# Nanobody variants against Peptidase M15A

Target, Peptidase M15A: MIQTKNFNPNTDKKLLCTCGHAECDKRSVNQETLDAIQRVRNDYGRPMNITSGGRCSNHPNEVHKSKPGDHQKCFAVDVAYKTTLERNKLMVLAGRHGATRVAFGKSFVHMAWTPTSDKSVPTWEY

Starting nanobody, numbered sequentially along its chain: ELQLVESGGGLVQAGGSLTVSCAASGFTFRKFLIGWSRQAPGKERELVAMINSGGLTAYADTVEGRFTISRDNAKNTLYLQMNSLKPEDTAMYYCVAFSLRALLRLDDNSQYWGQGTQVTVSG

Predicted starting complex, target first:
């Protein structure tokens, strides 16, 4: 996997699964997603604090799912935010750079590049 | 001047469904990120859902799978369909708009809020 300017799977542990399960494969975000979050980072203009990336099938948040989610498919990151302005900017920029799924919690934005079926991915305008 | 007017709130039983609407005037949807926030008594306001001009949605983890945001561009109207309602969803629901220009610059945050519509989930 080729690191980007600001994201290196060899040093940024949160890009990999961190569940600690004995059978964890330590899967990372895929290259497409790594490149996409770098494009978001470039426009965001500030450090992006990645709190979750790849997740193996044994991850506590994944074991209950009948189908693999965005993190288990290695298409997603969770990014921490402190202010509503930061949250909203991250959501806008994720969409601008081709994210297909966006969600958020009290302290994080979930952004994913999981492929859609046979339809074009919606893009954010302007 | 931008105006946001919510409607459709009311009392509903737990497990039930309700749709709230937001009529918007005085702005161009292309220039704003628009969505729904809510505030329960004694709690901070929390963002619930957002939608962009291209139809990409974002949901709070607390409502994902239960709530659906949509918009009708011809009517300048935003909707929030709420299913599987829980007592914890009881709140004043606000239509909100954020200037994209201000968001992208992080310099100014120009937020526009409606007056809100009350949703009460009993039981």
């Amino acid at each position: 996997m080729i690191q980007t300017k600001n994201f290196n799977p060899n040093t940024d542990k949160k890009l990999l699964c961190t569940c600690g399960h004995a059978e964890c494969d330590k899967r990372s975000v895929n290259q497409e997603t790594l490149d996409a979050i770098q494009r978001v980072r470039n426009d965001y203009g500030r450090p992006m604090n990645i709190t979750s990336g790849g997740r193996c099938s044994n991850h506590p948040n994944e074991v209950h799912k009948s189908k693999p989610g965005d993190h288990q498919k290695c298409f997603a990151v969770d990014v921490a935010y402190k202010t509503t302005l930061e949250r909203n900017k991250l959501m806008v920029l994720a969409g601008r750079h081709g994210a297909t799924r966006v969600a958020f919690g009290k302290s994080f934005v979930h952004m994913a590049w999981t492929p859609t079926s046979d339809k074009s991915v919606p893009t954010w305008e302007y | 001047e931008l105006q946001l007017v919510e409607s459709g709130g009311g009392l509903v039983q737990a497990g039930g469904s309700l749709t709230v609407s937001c009529a918007a005037s005085g702005f161009t949807f292309r220039k704003f990120l628009i969505g729904w926030s809510r505030q329960a008594p004694g709690k901070e306001r929390e963002l619930v859902a957002m939608i962009n001009s291209g139809g990409l949605t974002a949901y709070a983890d607390t409502v994902e799978g239960r709530f659906t945001i949509s918009r009708d561009n011809a009517k300048n109207t935003l909707y929030l369909q709420m299913n599987s309602l829980k007592p914890e969803d009881t709140a004043m629901y606000y239509c909100v708009a954020f200037s994209l220009r201000a968001l992208l610059r992080l310099d100014d945050n120009s937020q526009y809020w409606g007056q809100g519509t009350q949703v009460t989930v009993s039981g």

All structures and binding outcomes here were predicted by a model, and none was measured experimentally.

## Round 1: L to Y at position 103, L to Q at 106

These two CDR3 mutations scored far below the starting design. L103 had rested against the target's L85 and N88, and L106 against its R46, L85 and K89. The variant could not be placed reliably. A bulky ring and a polar amide may have suited this mostly helical surface poorly, but their effects were not separated.

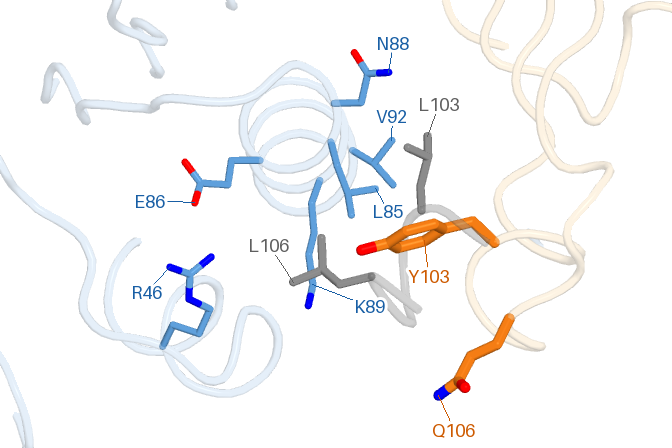
L to Y at position 103 and L to Q at 106 (old gray, new orange), with target R46, L85, N88 and K89 (blue). In every panel, a dashed line is a polar contact in that particular model; the text goes by what most predictions agree on, which may be fewer bonds.

## Round 2: R to V at position 30, N to V at 109

Predicted affinity was lower with the two valines. In CDR1, R30 had grazed target E125, whereas V30 held no contact. In CDR3, V109 gained packing against target L85. Removing a positive charge near a glutamate may have cost more than that packing returned.

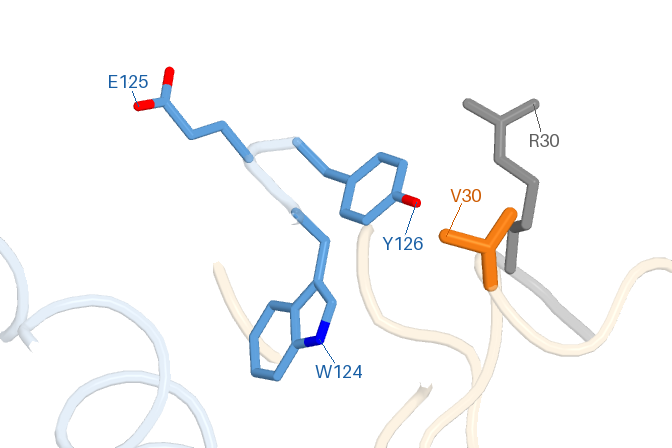
R to V at position 30, with target W124, E125 and Y126.

## Round 3: R to M at position 30, L to W at 104

This pair was also a predicted loss. M30 gave up the light contact with target E125. W104 lay against target K89 and L93 but lacked the leucine's backbone hydrogen bond to K89. Binder M50 gained target M91, while L100 lost target V92 and L106 lost K89, suggesting that the large indole disturbed CDR3.

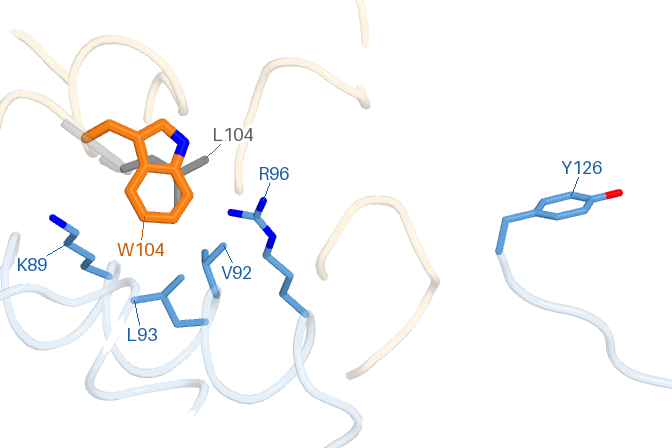
L to W at position 104, with target K89, V92 and L93.

## Round 4: G to F at position 54, A to I at 58

By the model, this CDR2 variant was less likely to bind. G54 had brushed target P122 and T123, but F54 found no stable partner. I58 kept target V102 and F104 and added M91, while binder L33 lost target V92. The extra hydrophobic bulk thus brought little additional packing.

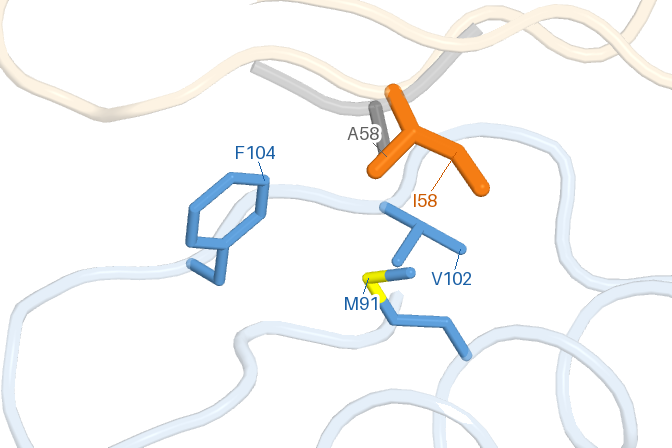
A to I at position 58, with target M91, V102 and F104.

## Round 5: Y to W at position 59, L to N at 104

The variant was inferior by the score. In CDR2, W59 kept the backbone hydrogen bond with target F104 and added one with V102. N104, however, lost the leucine's hold on target K89 and L93. That seemed the likelier cause, since a small amide replaces hydrophobic packing poorly.

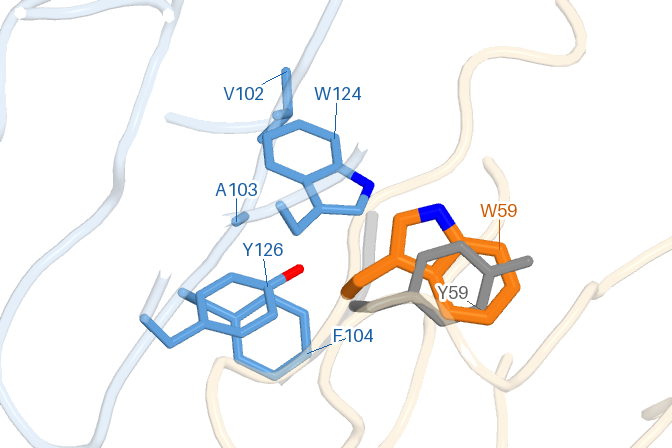
Y to W at position 59, with target V102, A103 and F104.

## Round 6: L to V at position 104, L to I at 106

Predicted affinity was far lower with these mutations. V104 lost target K89 and L93, and I106 kept target L85 but lost R46 and K89. New contacts from binder M50 and F98 did not compensate. Both replacements were hydrophobic but branched nearer the backbone, so leucine's shape and reach probably mattered.

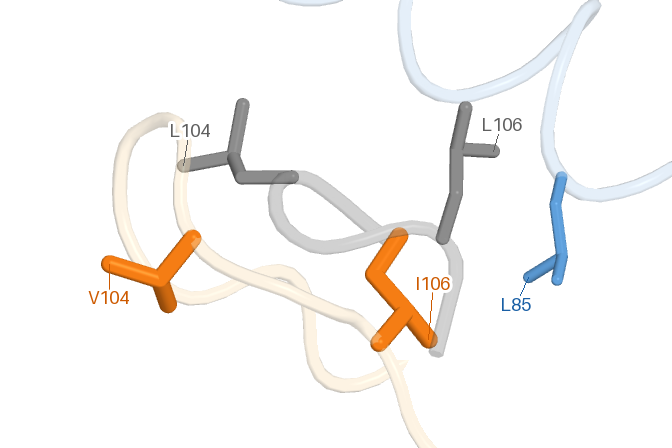
L to V at position 104 and L to I at 106, with target L85 and the old binder overlaid on the new pose.

## Round 7: N to L at position 52, G to H at 54, L to F at 56, D to P at 108

This design scored above the start and became the running best. In CDR2, position 52 exchanged target W124 for V92, and position 56 left target T100 to spread over G95, A99, V102 and W124. H54 made no lasting contact. In CDR3, P108 met target L85, where aspartate had held nothing, and binder M50 gained target M91. Broader hydrophobic coverage plausibly helped, though no single mutation could be credited.

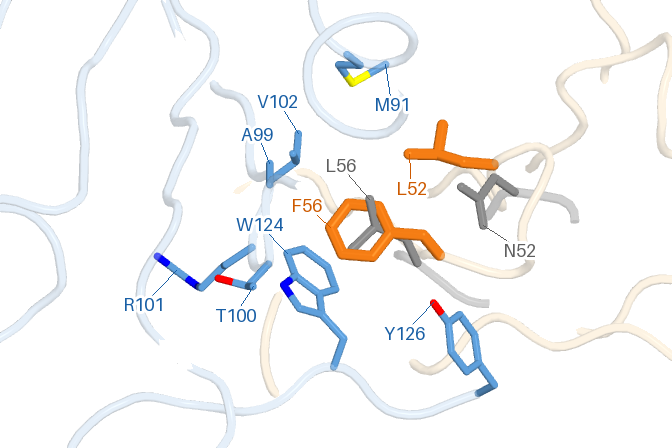
L to F at position 56 and N to L at 52, with target A99, T100, V102 and W124.

## Round 8: H to N at position 54, L to V at 103

The pair gave a predicted gain and was carried forward. Position 54 stayed out of steady contact, while V103 kept target N88 and traded L85 for K89. Binder L104 stopped packing against K89, but Y59 gained a backbone hydrogen bond with target V102. The smaller valine may have let the nanobody settle better against that strand.

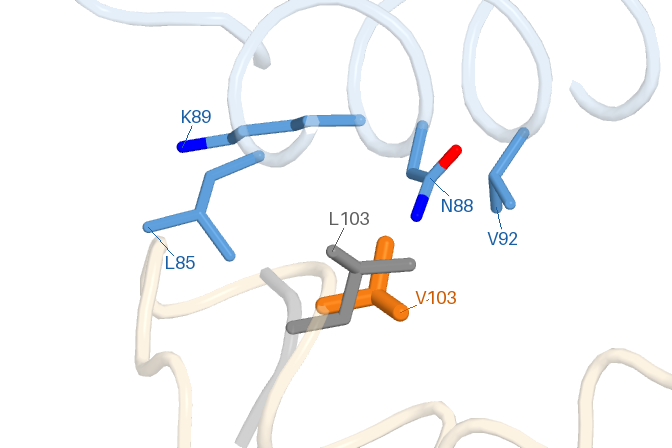
L to V at position 103, with target L85, N88 and K89.

## Round 9: A to L at position 58, L to M at 100

A large predicted loss followed these mutations. L58 kept target V102 and reached M91 but lost F104, and M100 only skimmed target V92, where leucine had packed. The nanobody shifted, and its Y59 lost the hydrogen bond with V102. Leucine at 58 may have crowded the backbone pairing next door.

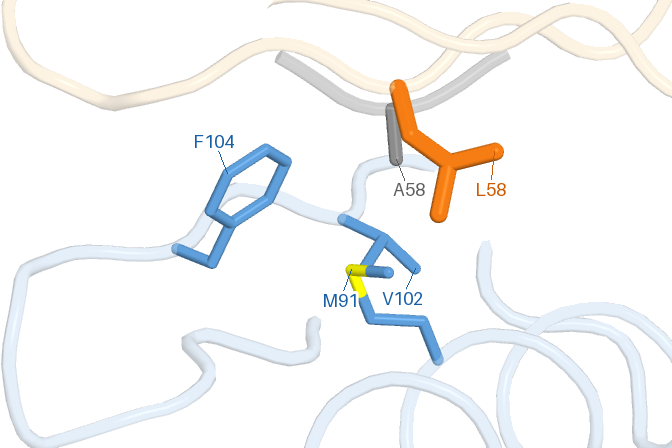
A to L at position 58, with target M91, V102 and F104.

## Round 10: L to A at position 52, Y to F at 59

The variant scored about level with the running best and was not kept. L52 touched target V92 only lightly at this stage, so alanine gave up little. F59 preserved the hydrogen bonds with target V102 and F104, which used the backbone and needed no tyrosine hydroxyl.

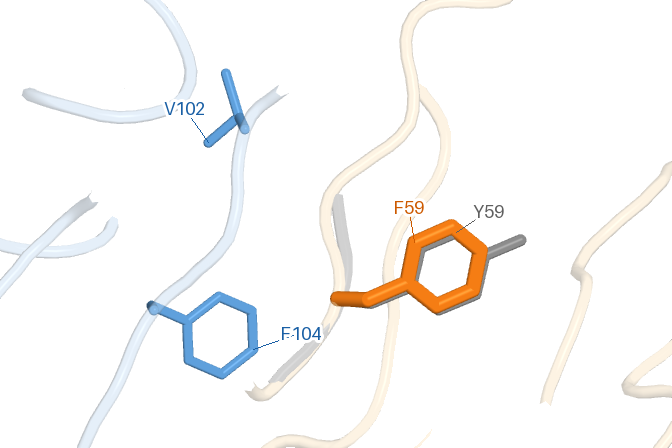
Y to F at position 59, with target V102 and F104.

## Round 11: L to N at position 33, A to L at 58, V to Q at 103, L to Q at 104

The model rated this design far less likely to bind and found no dependable placement for it. Binder L33, V103 and L104 had together covered target N88, K89, V92 and L93, while A58 sat against target V102 and F104. Amides are costly to bury without hydrogen-bond partners, and the larger residue at 58 may have added to the penalty.

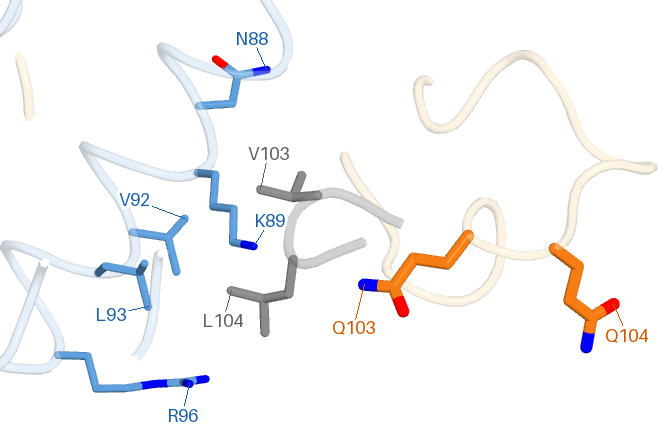
V to Q at position 103 and L to Q at 104, overlaid on the earlier pose, with target N88, K89 and L93.

## Round 12: V to T at position 103, L to D at 106

These mutations lowered predicted affinity. T103 kept target N88 and K89, and D106 replaced packing against target R46, L85 and K89 with salt bridges to R46 and K89. Binder F56 and F98 gained contacts, but Y59 lost its bond with target V102. The salt bridges perhaps failed to repay the lost packing and the cost of stripping water from aspartate.

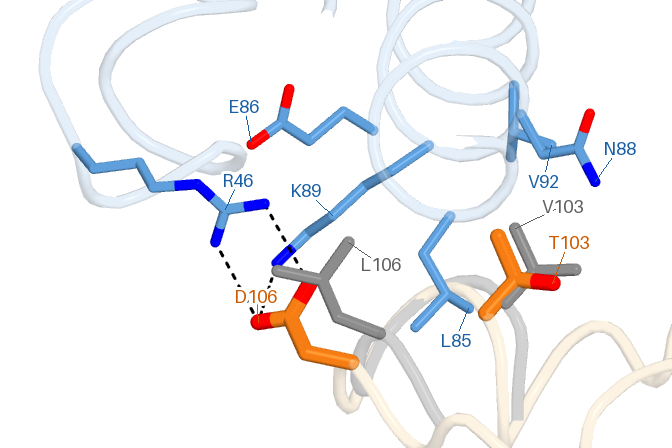
L to D at position 106 and V to T at 103, with target R46, N88 and K89.

## Round 13: M to Q at position 50, F to Y at 56, F to H at 98, L to F at 100

This combination was far inferior by the score. Previously, M50 had met target M91, F56 target G95 and V102, and L100 target V92, while F98 grazed target N88. Three mutations added polarity and one added bulk, but with no trustworthy pose the cause remained unresolved.

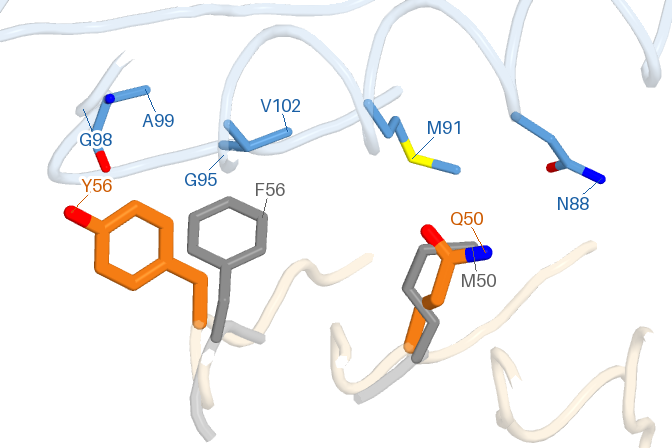
F to Y at position 56 and M to Q at 50, overlaid on the earlier pose, with target M91, G95 and V102.

## Round 14: N to R at position 54, T to A at 57

Predicted affinity was higher, and this became the running best. Neither new residue explained it directly: position 54 still had no steady partner, and A57 merely brushed target W124 as well as V102. Nearby, binder L52 gained target M91 and V102, while L100 lost target V92. The benefit may have come from a reseating of CDR2.

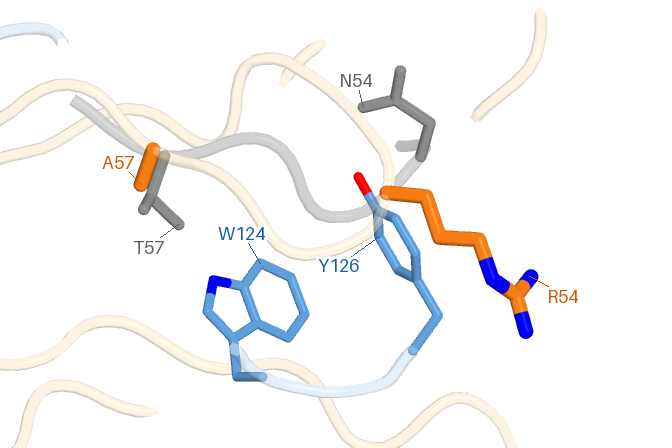
N to R at position 54 and T to A at 57, with target W124 and Y126.

## Round 15: R to N at position 54, F to L at 56, S to P at 99, Q to D at 111

Predicted affinity hardly changed, so the running best stood. N54 gained a hydrogen bond to the backbone of target G95. Position 56 kept target T100 but exchanged T116 and T123 for R101 and V102. Binder positions 99 and 111 stayed unengaged, and L104 lost target L93. Gains and losses may have cancelled.

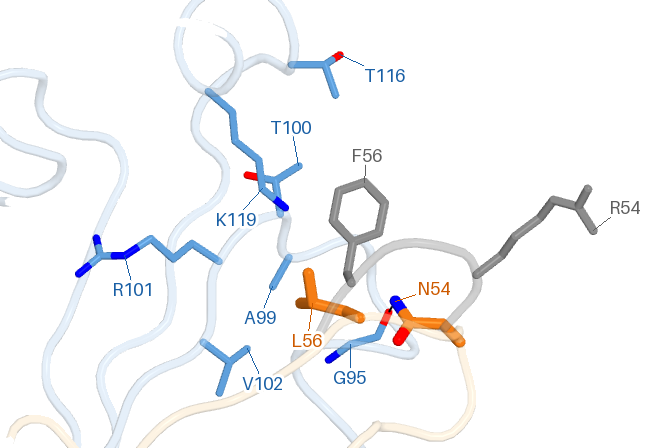
F to L at position 56 and R to N at 54, with target G95, T100, R101 and V102.

## Round 16: S to A at position 53, D to E at 107

By the model, this variant was about as likely to bind, and it was set aside. Position 53 went from grazing target G95 and W124 to grazing G95 and R96, and position 107 still skimmed target L85. Such marginal contacts apparently tolerated conservative changes.

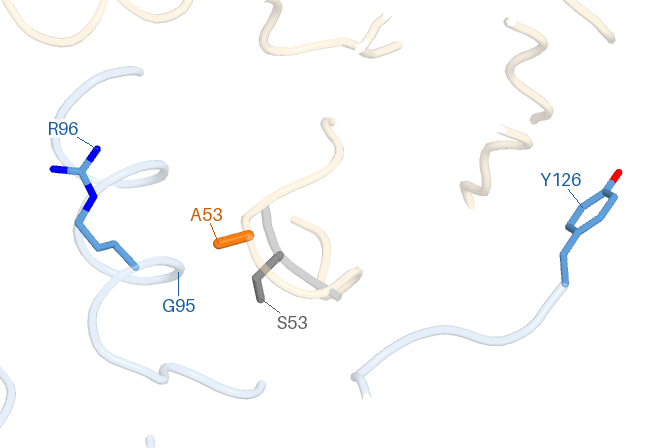
S to A at position 53, with target G95, R96 and Y126.

## Round 17: I to L at position 51, L to I at 52

The swap scored much like the running best and was not adopted. L51 retained target W124, and I52 retained target M91 and V102 but lost G95. Binder F56 added target A99 and R101. Here hydrophobic character seemed to matter more than branching.

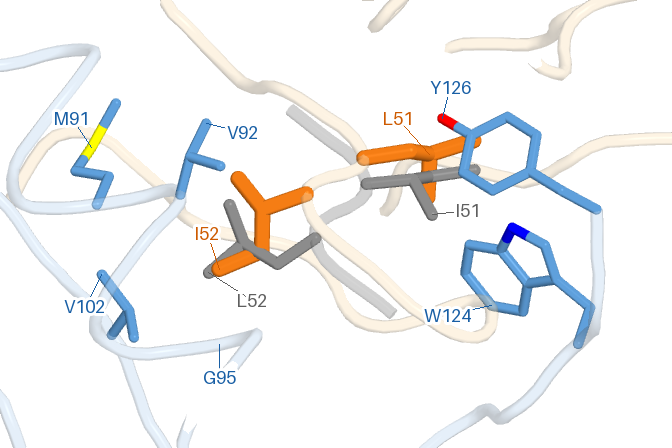
I to L at position 51 and L to I at 52, with target M91, V102 and W124.

## Round 18: Y to A at position 59, L to Y at 106

The pair scored below the running best. Y106 kept the leucine's partners and added target Y44 and E86, with a hydrogen bond to the Y44 backbone. Binder L100 regained target V92. A59, however, kept its bond with target F104 and lost the one with V102. An aromatic residue at 59 may have steadied that pairing, though neither mutation was tested alone.

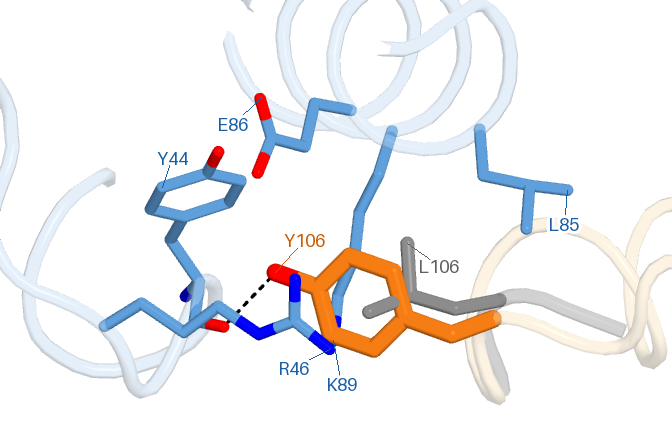
L to Y at position 106, with target Y44, R46, L85, E86 and K89.

## The best design

The round 14 design finished best, scoring far above the start with a confidently predicted interface. It carried L52, R54, F56, A57, V103 and P108.

Final sequence: ELQLVESGGGLVQAGGSLTVSCAASGFTFRKFLIGWSRQAPGKERELVAMILSRGFAAYADTVEGRFTISRDNAKNTLYLQMNSLKPEDTAMYYCVAFSLRAVLRLDPNSQYWGQGTQVTVSG

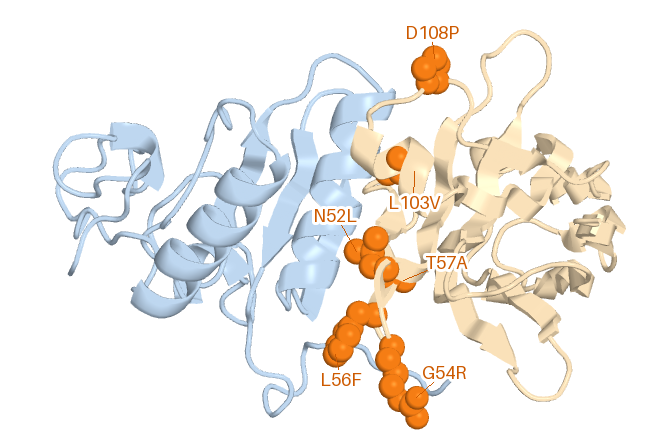
The final complex, with the target pale blue, the binder pale orange and side chains that differ from the start as orange spheres.

## What this target wants

Along the target's strand, the predictions favored backbone pairing from binder positions 59 and 61 to V102 and F104, with an aromatic residue at 59 and a small one at 58. They also favored hydrophobic residues at 50, 51, 52 and 56, covering target M91, G95, T100, V102 and W124. In the framework, which was never varied, L47 lay against target R87 and F104, and E64 formed a salt bridge with target R101.

On the target's helix, from L85 to L93, the favored set was aliphatic: leucines at binder positions 33, 104 and 106, valine at 103 and proline at 108. Every variant that replaced L104 or L106, enlarged A58 or removed R30 scored lower, although each carried other mutations too. The predictions argued against those changes, and against trading hydrophobic packing for polar groups, even where salt bridges formed.